Scientist: The target is a STAS domain-containing protein from Streptomyces: MDATQPIVVRIAGNVTPADVPRLCDELCAQLMDTDATEAICDVGELGRPDLAAVNAVARLQLTARRMGCRILLRNAAPELRALLDLAGLGEAARPIAPARAGPGAGRDPSPD

The starting minibinder is: SSFFSSSNLLKAAKKIRKFIFEILVKQFDYDPEEISFLESLQFKPFDPKDFKKYLEDFLERAEKGGNNPEIVKKLKKLMKNVFN

Folding the sequences together gives this model.
């Protein structure tokens, strides 16, 4: 029954600190006219799982908190997940519980 | 790997977490309120066996990938200092 698509902010390529305001503005814009309390940060197309990527995730979490929303990670590469855990930021590593995964459903998880 | 016992792994894990978090907040200019919020996210249970596997896997992947050379270099130095 609950098949509504979640709000998603995607981080792709080699993210820099200069990208972070745009990502946060995108998140805020999507949350503005909704009652969502959770949003997805999809990192499946992330080019470098480095501290700049950790910074982007952490800044999205700070922004979401200010709007009464929390961030869930989707498609995090093992190296990024390890960096988050090594920094003690494991909240951002929670997996998404998919609505369903039936035959023919076109969900494409990122390769690990 | 063969360099870790459970007690040494716990000590290394605590120092590594503090070290990496301090680099993050300093490099990206987090203010005290932002630091406090991020510290509140550090509620994940700390399991030394899982951390050892994470650390070994991270070092292998990071050396192979070349994505975090400064972190790898500093982690190796820190691990020497922690274990003497």
């Amino acid at each position: 029954m609950d098949a509504t698509q979640p709000i998603v902010v995607r981080i792709a390529g080699n993210v820099t600190p200069a990208d972070v305001p745009r990502l946060c503005d995108e998140l805020c814009a999507q949350l503005m006219d909704t009652d969502a309390t959770e949003a997805i940060c999809d990192v499946g197309e992330l080019g470098r799982p480095d501290l700049a990527a950790v910074n982007a995730v952490a800044r999205l979490q700070l922004t979401a908190r200010r709007m009464g929303c929390r961030i869930l990670l989707r498609n995090a590469a093992p190296e990024l997940r390890a960096l988050l855990d090594l920094a003690g930021l494991g909240e951002a590593a929670r997996p998404i519980a998919p609505a369903r995964a039936g035959p023919g459903a076109g969900r494409d998880p990122s390769p690990d | 790997s063969s360099f870790f016992s459970s007690s040494n792994l716990l000590k290394a894990a605590k120092k590594i977490r503090k070290f990496i978090f301090e680099i993050l907040v300093k490099q990206f200019d987090y203010d005290p309120e932002e630091i406090s919020f991020l510290e509140s996210l550090q509620f994940k249970p700390f399991d030394p066996k899982d951390f050892k596997k994470y650390l070994e896997d991270f070092l292998e992947r990071a050396e192979k990938g070349g994505n975090n050379p400064e972190i790898v270099k500093k982690l190796k130095k820190l691990m020497k200092n922690v274990f003497n």

All structures and binding effects here are computed from models, not measured.

The first candidate changes binder Ser6 to Lys and Phe43 to Val, neither in steady contact with the target. What happens?

Colleague: It ranks about the same, so the start remains the incumbent. The pose shifts, but neither new residue finds a lasting contact.

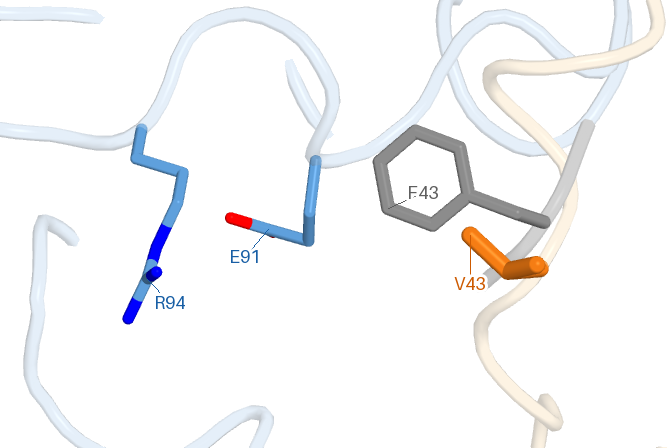
Phe43 to Val near target Glu91 and Arg94, with the old side chain gray, the new one orange and target residues blue. In every panel, a dashed line is a polar contact in that particular model; the discussion ignores those that don't recur across predictions.

Scientist: Binder Arg17, in the first helix, rests against target Gly88. What about Arg17 to Gln?

Colleague: Predicted binding hardly changes, and Arg stays. In a shifted pose, Gln hydrogen-bonds to the target's Asp85 backbone and touches Ala87 and Gly88, apparently an even trade.

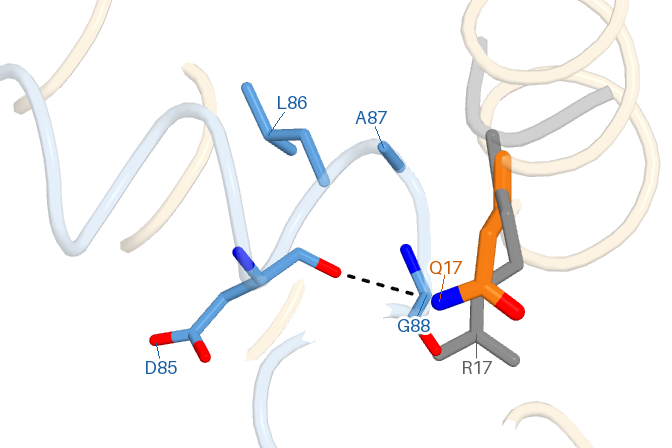
Arg17 to Gln beside target Asp85, Leu86, Ala87 and Gly88.

Scientist: And Tyr54 to Asp, in the binder's third helix? Tyr only grazes target Ala82 and Asp85.

Colleague: That ranks better and becomes the incumbent. Asp settles against target Ala82 and Leu86, the pose shifts, and binder Arg17 reaches target Ala87. The shorter side chain may let the helix sit more snugly.

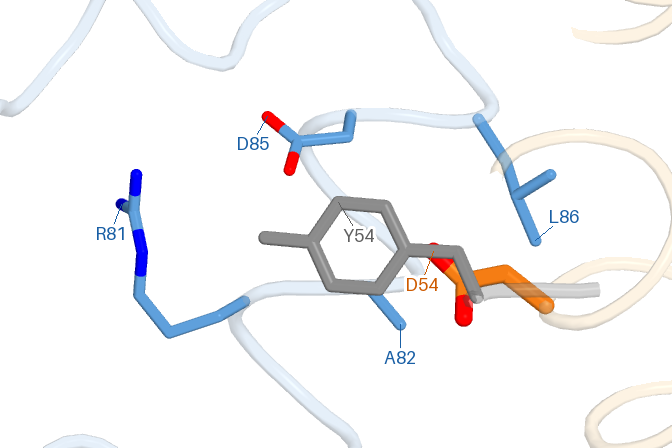
Tyr54 to Asp near target Arg81, Ala82, Asp85 and Leu86.

Scientist: In the binder's loops, Lys44 touches target Glu91 and Asn67 touches target Arg48. How do Lys44 to Arg and Asn67 to Gln fare?

Colleague: They rank level with the incumbent and are dropped. Arg forms salt bridges with target Asp85 and Glu91 but approaches positive Arg94, while Gln just brushes target Asp50 and Leu51. Binder Tyr30 loses its hydrogen bond to the target's Asn55 backbone, so gains and losses may cancel.

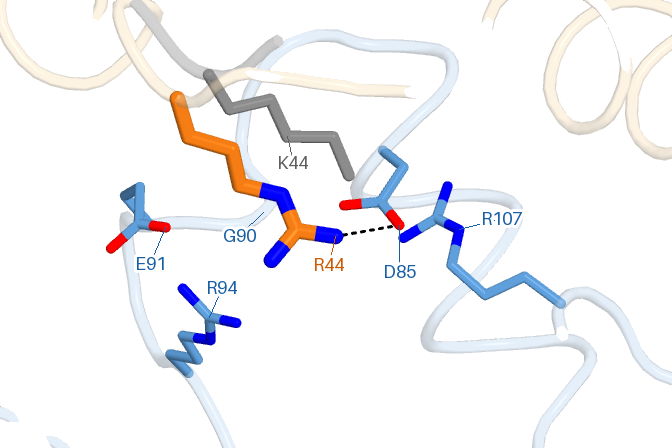
Lys44 to Arg among target Asp85, Glu91 and Arg94.

Scientist: Suppose Arg17 to Gln comes with Asn67 to Asp. The old residues touch target Ala87 and Gly88, and Arg48, respectively.

Colleague: The pair is computed to be favorable, and both carry forward. Gln hydrogen-bonds to the target's Asp85 backbone, and Asp forms a salt bridge with target Arg48, despite negative Asp50 nearby. Gln alone was neutral earlier, which hints at the salt bridge, but Asp is never tried alone.

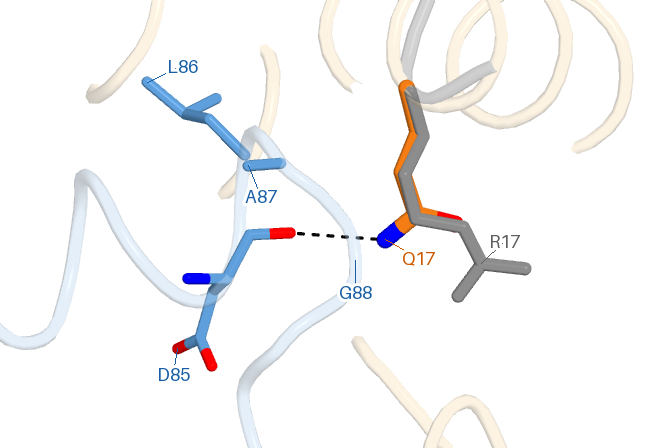
Arg17 to Gln with target Asp85 through Gly88.

Scientist: What does Gln42 to Pro do? This binder loop residue lies against target Gly88.

Colleague: It is predicted to boost binding and joins the incumbent. Pro contacts target Glu91 instead. Its ring restricts the backbone, which may steady the loop in a useful shape.

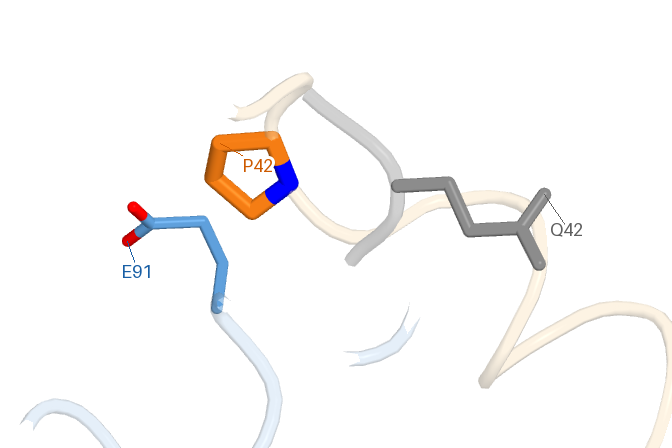
Gln42 to Pro by target Glu91, with the old binder overlaid on the new pose.

Scientist: How about Pro48 to Gln with Lys64 to Glu, third-helix binder positions without steady target contacts?

Colleague: The candidate ranks worse and is set aside. Neither replacement engages the target, and binder Leu24 even gains contact with target Leu51, so the contacts don't explain the decline.

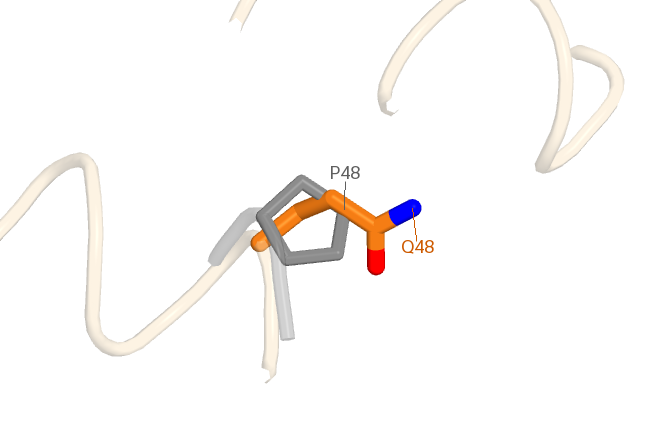
Pro48 to Gln, with no target residue close enough to draw.

Scientist: Binder Phe21, in the first helix, leans on target Leu89. What comes of Phe21 to His?

Colleague: Predicted binding falls sharply, so Phe stays. His trades that contact for target Ala87, hydrogen-bonding to its backbone. Other contacts rearrange, and binder Gln17 loses its hydrogen bond. A polar ring probably covers the hydrophobic leucine poorly.

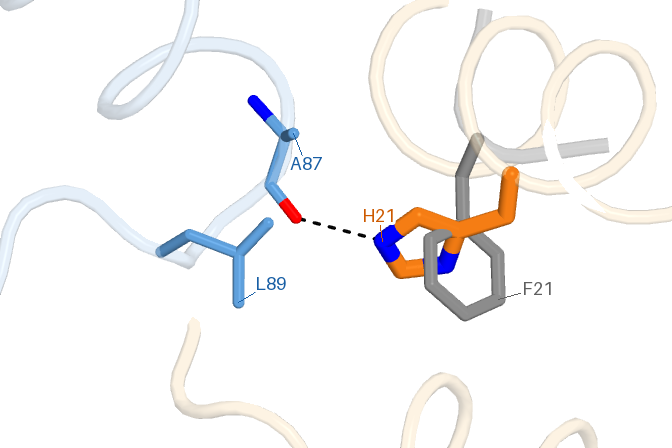
Phe21 to His beside target Ala87 and Leu89.

Scientist: And Phe46 to Tyr, at a binder loop position with no consistent target partner?

Colleague: It is computed to be unfavorable and isn't kept. Tyr reaches target Asp85, while binder Lys44 loses packing there and binder Leu38 leaves target Ala58. The added hydroxyl may crowd an existing arrangement.

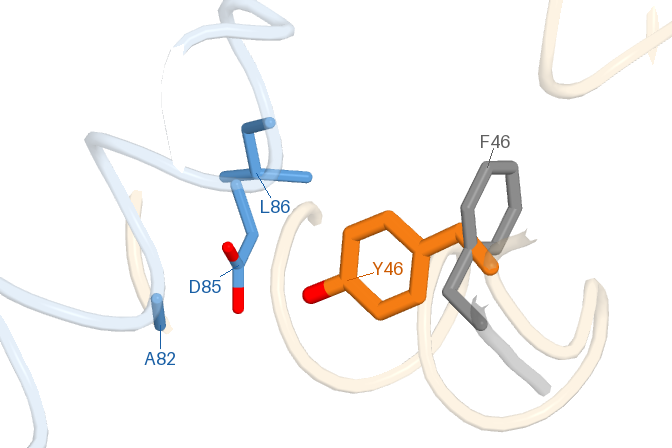
Phe46 to Tyr near target Ala82, Asp85 and Leu86.

Scientist: In the binder's third helix, Phe58 meets target Leu83. How does Phe58 to Leu rank?

Colleague: Worse, so the incumbent stands. Leu touches both Leu83 and Leu86 on the target, so no lost partner explains it. Perhaps the larger ring fills the space better.

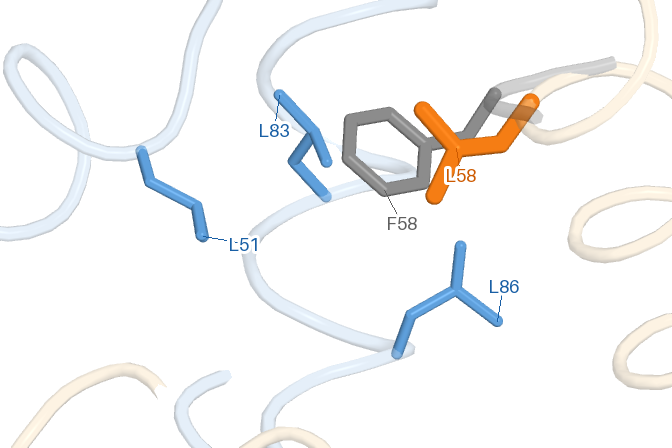
Phe58 to Leu among target Leu51, Leu83 and Leu86.

Scientist: On that same helix, Phe51 sits against target Leu86. What about Phe51 to Trp?

Colleague: That is predicted to diminish binding, and Phe remains. Trp adds contact with target Asp85, but binder Lys44 loses its salt bridge there, and binder Gln17 leaves target Gly88. Despite gains elsewhere, the bulkier ring seems to displace useful neighbors.

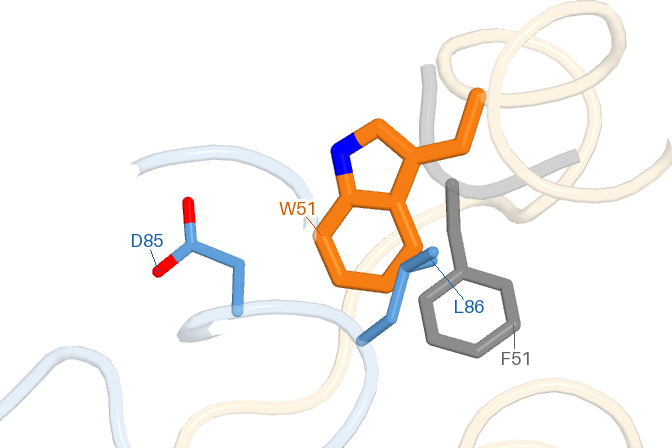
Phe51 to Trp beside target Asp85 and Leu86.

Scientist: Binder Phe28, in the first helix, contacts target Pro17, Leu51, Ala52 and Asn55, with a backbone hydrogen bond to Arg59. What follows from Phe28 to Met?

Colleague: It ranks worse and is discarded. Met keeps the hydrogen bond but loses target Leu51 and Ala52, and binder Leu24 loses target Val54. A narrow, flexible chain probably can't cover this patch as a ring does.

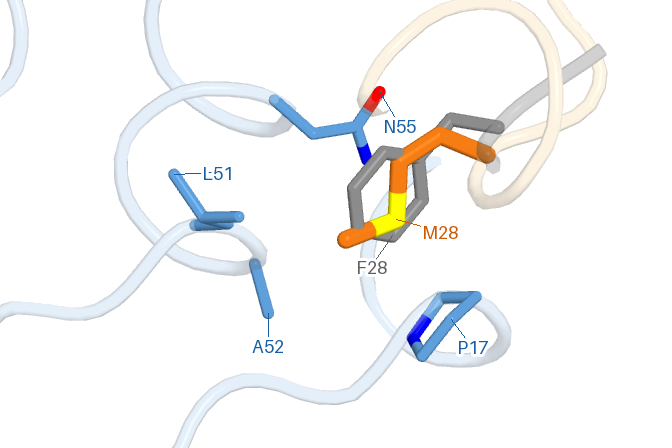
Phe28 to Met among target Pro17, Leu51, Ala52 and Asn55.

Scientist: Take Leu41 to Trp, in a binder loop, with Phe58 to Leu. The originals touch target Ala92 and Leu83, respectively.

Colleague: The pair ranks far worse, and neither is kept. No reliable bound arrangement emerges, so new contacts can't be read. Leu58 alone was less damaging, suggesting that Trp adds harm, possibly through its bulk.

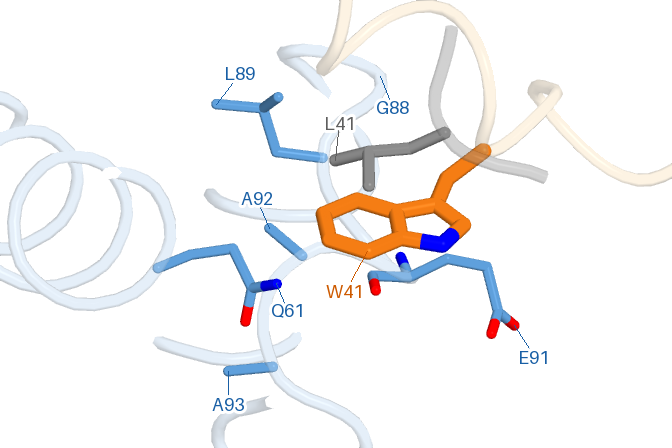
Leu41 to Trp, overlaid on the earlier pose, near target Gln61, Leu89, Glu91 and Ala92.

Scientist: What if Phe21 to His accompanies Gly65 to Asp? Phe contacts target Leu89, while Gly, in the binder's third helix, has no steady partner.

Colleague: The combination is computed to be strongly unfavorable and is dropped. The pose shifts, His again swaps target Leu89 for Ala87, and Asp only skims target Arg48. His is the likely cause, given its effect alone.

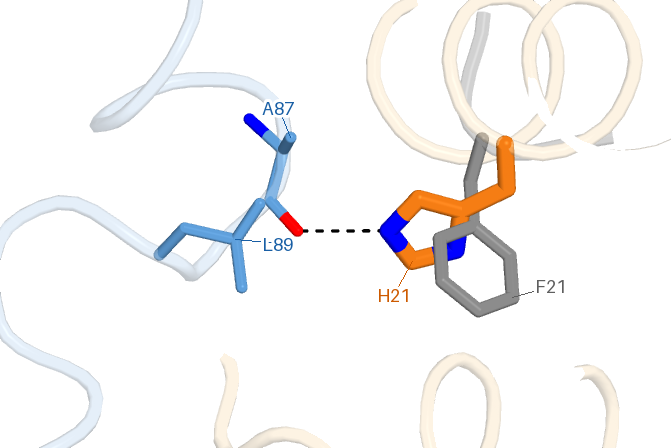
Phe21 to His with target Ala87 and Leu89.

Scientist: And Gly65 to Asp by itself, from that same unengaged glycine?

Colleague: The ranking is essentially unchanged, so Gly stays. Asp forms a salt bridge with target Arg48, which may add little because the incumbent already has Asp67 to pair with that charge.

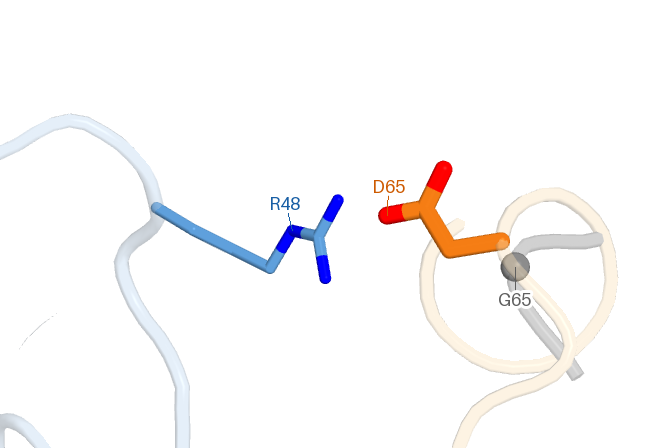
Gly65 to Asp near target Arg48.

Scientist: Binder Phe4, early in the first helix, makes no lasting target contact. Does Phe4 to Leu matter?

Colleague: Predicted binding is about the same, and the edit isn't adopted. Leu also stays off the interface.

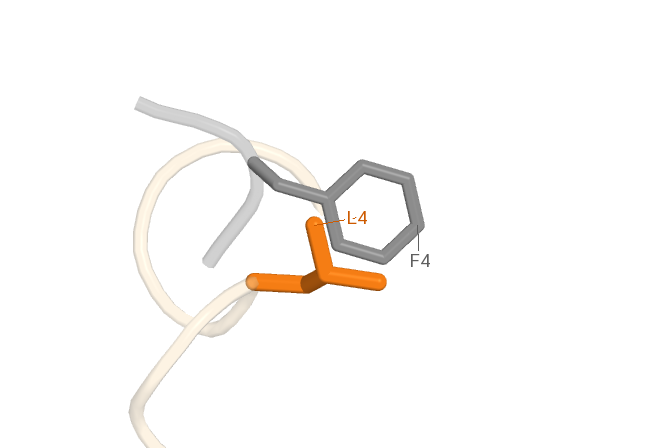
Phe4 to Leu, with the old binder overlaid on the new pose and no target residue nearby.

Scientist: What about Ile16 to Val, on the same helix and also without a steady partner?

Colleague: It roughly ties with the incumbent, which stays. Val doesn't engage the target either, so trimming this side chain probably costs little.

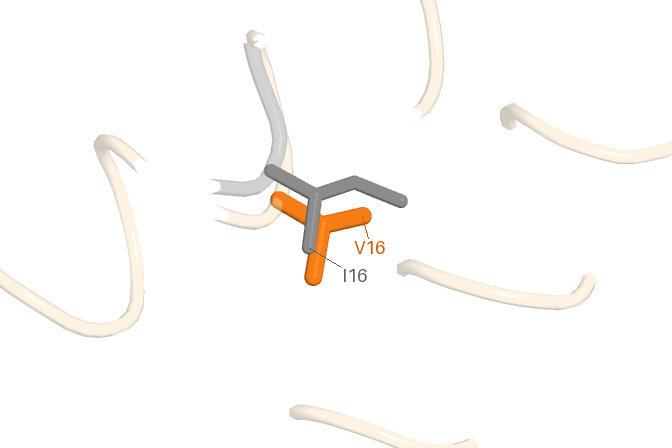
Ile16 to Val, with no target residue within drawing range.

Scientist: And Pro32 to Lys, in the binder's second helix, where Pro has no regular target contact?

Colleague: It is computed to be neutral, and Pro is retained. Lys finds no stable partner, and binder Leu38 loses contact with target Ala58 without evident cost.

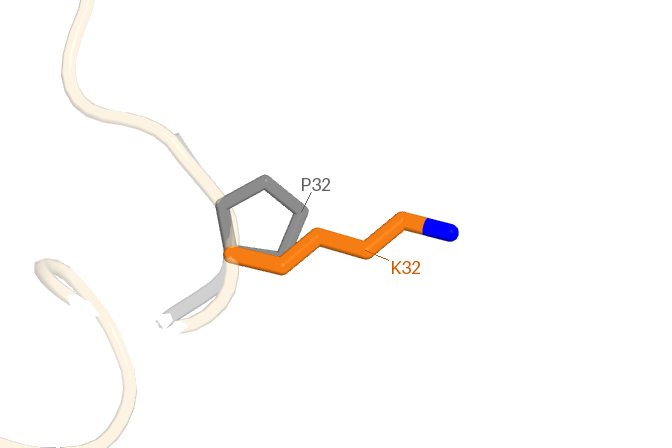
Pro32 to Lys, with no target residue near enough to show.

Scientist: Which design comes out best overall?

Colleague: The one carrying Arg17 to Gln, Gln42 to Pro, Tyr54 to Asp and Asn67 to Asp. It ranks far better than the start, with a confidently predicted interface: SSFFSSSNLLKAAKKIQKFIFEILVKQFDYDPEEISFLESLPFKPFDPKDFKKDLEDFLERAEKGGDNPEIVKKLKKLMKNVFN

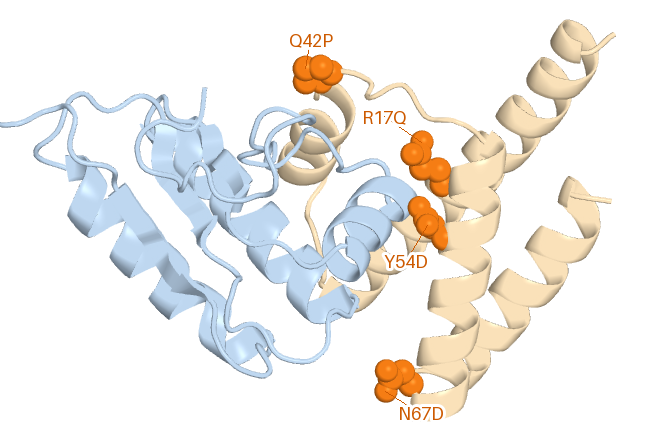
The final complex, with the target pale blue, the binder pale orange and side chains that differ from the start as orange spheres.

Scientist: So what does this target want from a binder?

Colleague: The predictions favor a closely fitted hydrophobic face. Binder Phe21 covers target Leu89, Phe28 covers the target's Pro17 and Leu51 patch, and Phe51 and Phe58 meet target Leu86 and Leu83. Binder Ile20, Leu24, Phe37 and Leu38 extend that face, though no edit probes them.

Around it, binder Tyr30 hydrogen-bonds to target Asn55, and binder Glu34 and Lys44 pair with target Arg59 and Asp85. On the binder, the predictions also favor a short Asp at 54, a rigid Pro at 42, and Gln17 together with Asp67, although the latter's salt bridge isn't among the final model's contacts.

They disfavor a polar ring at binder position 21, nonaromatic replacements at 28 and 58, and extra bulk at 46, 51 and probably 41. Additional salt bridges don't by themselves guarantee better predicted binding.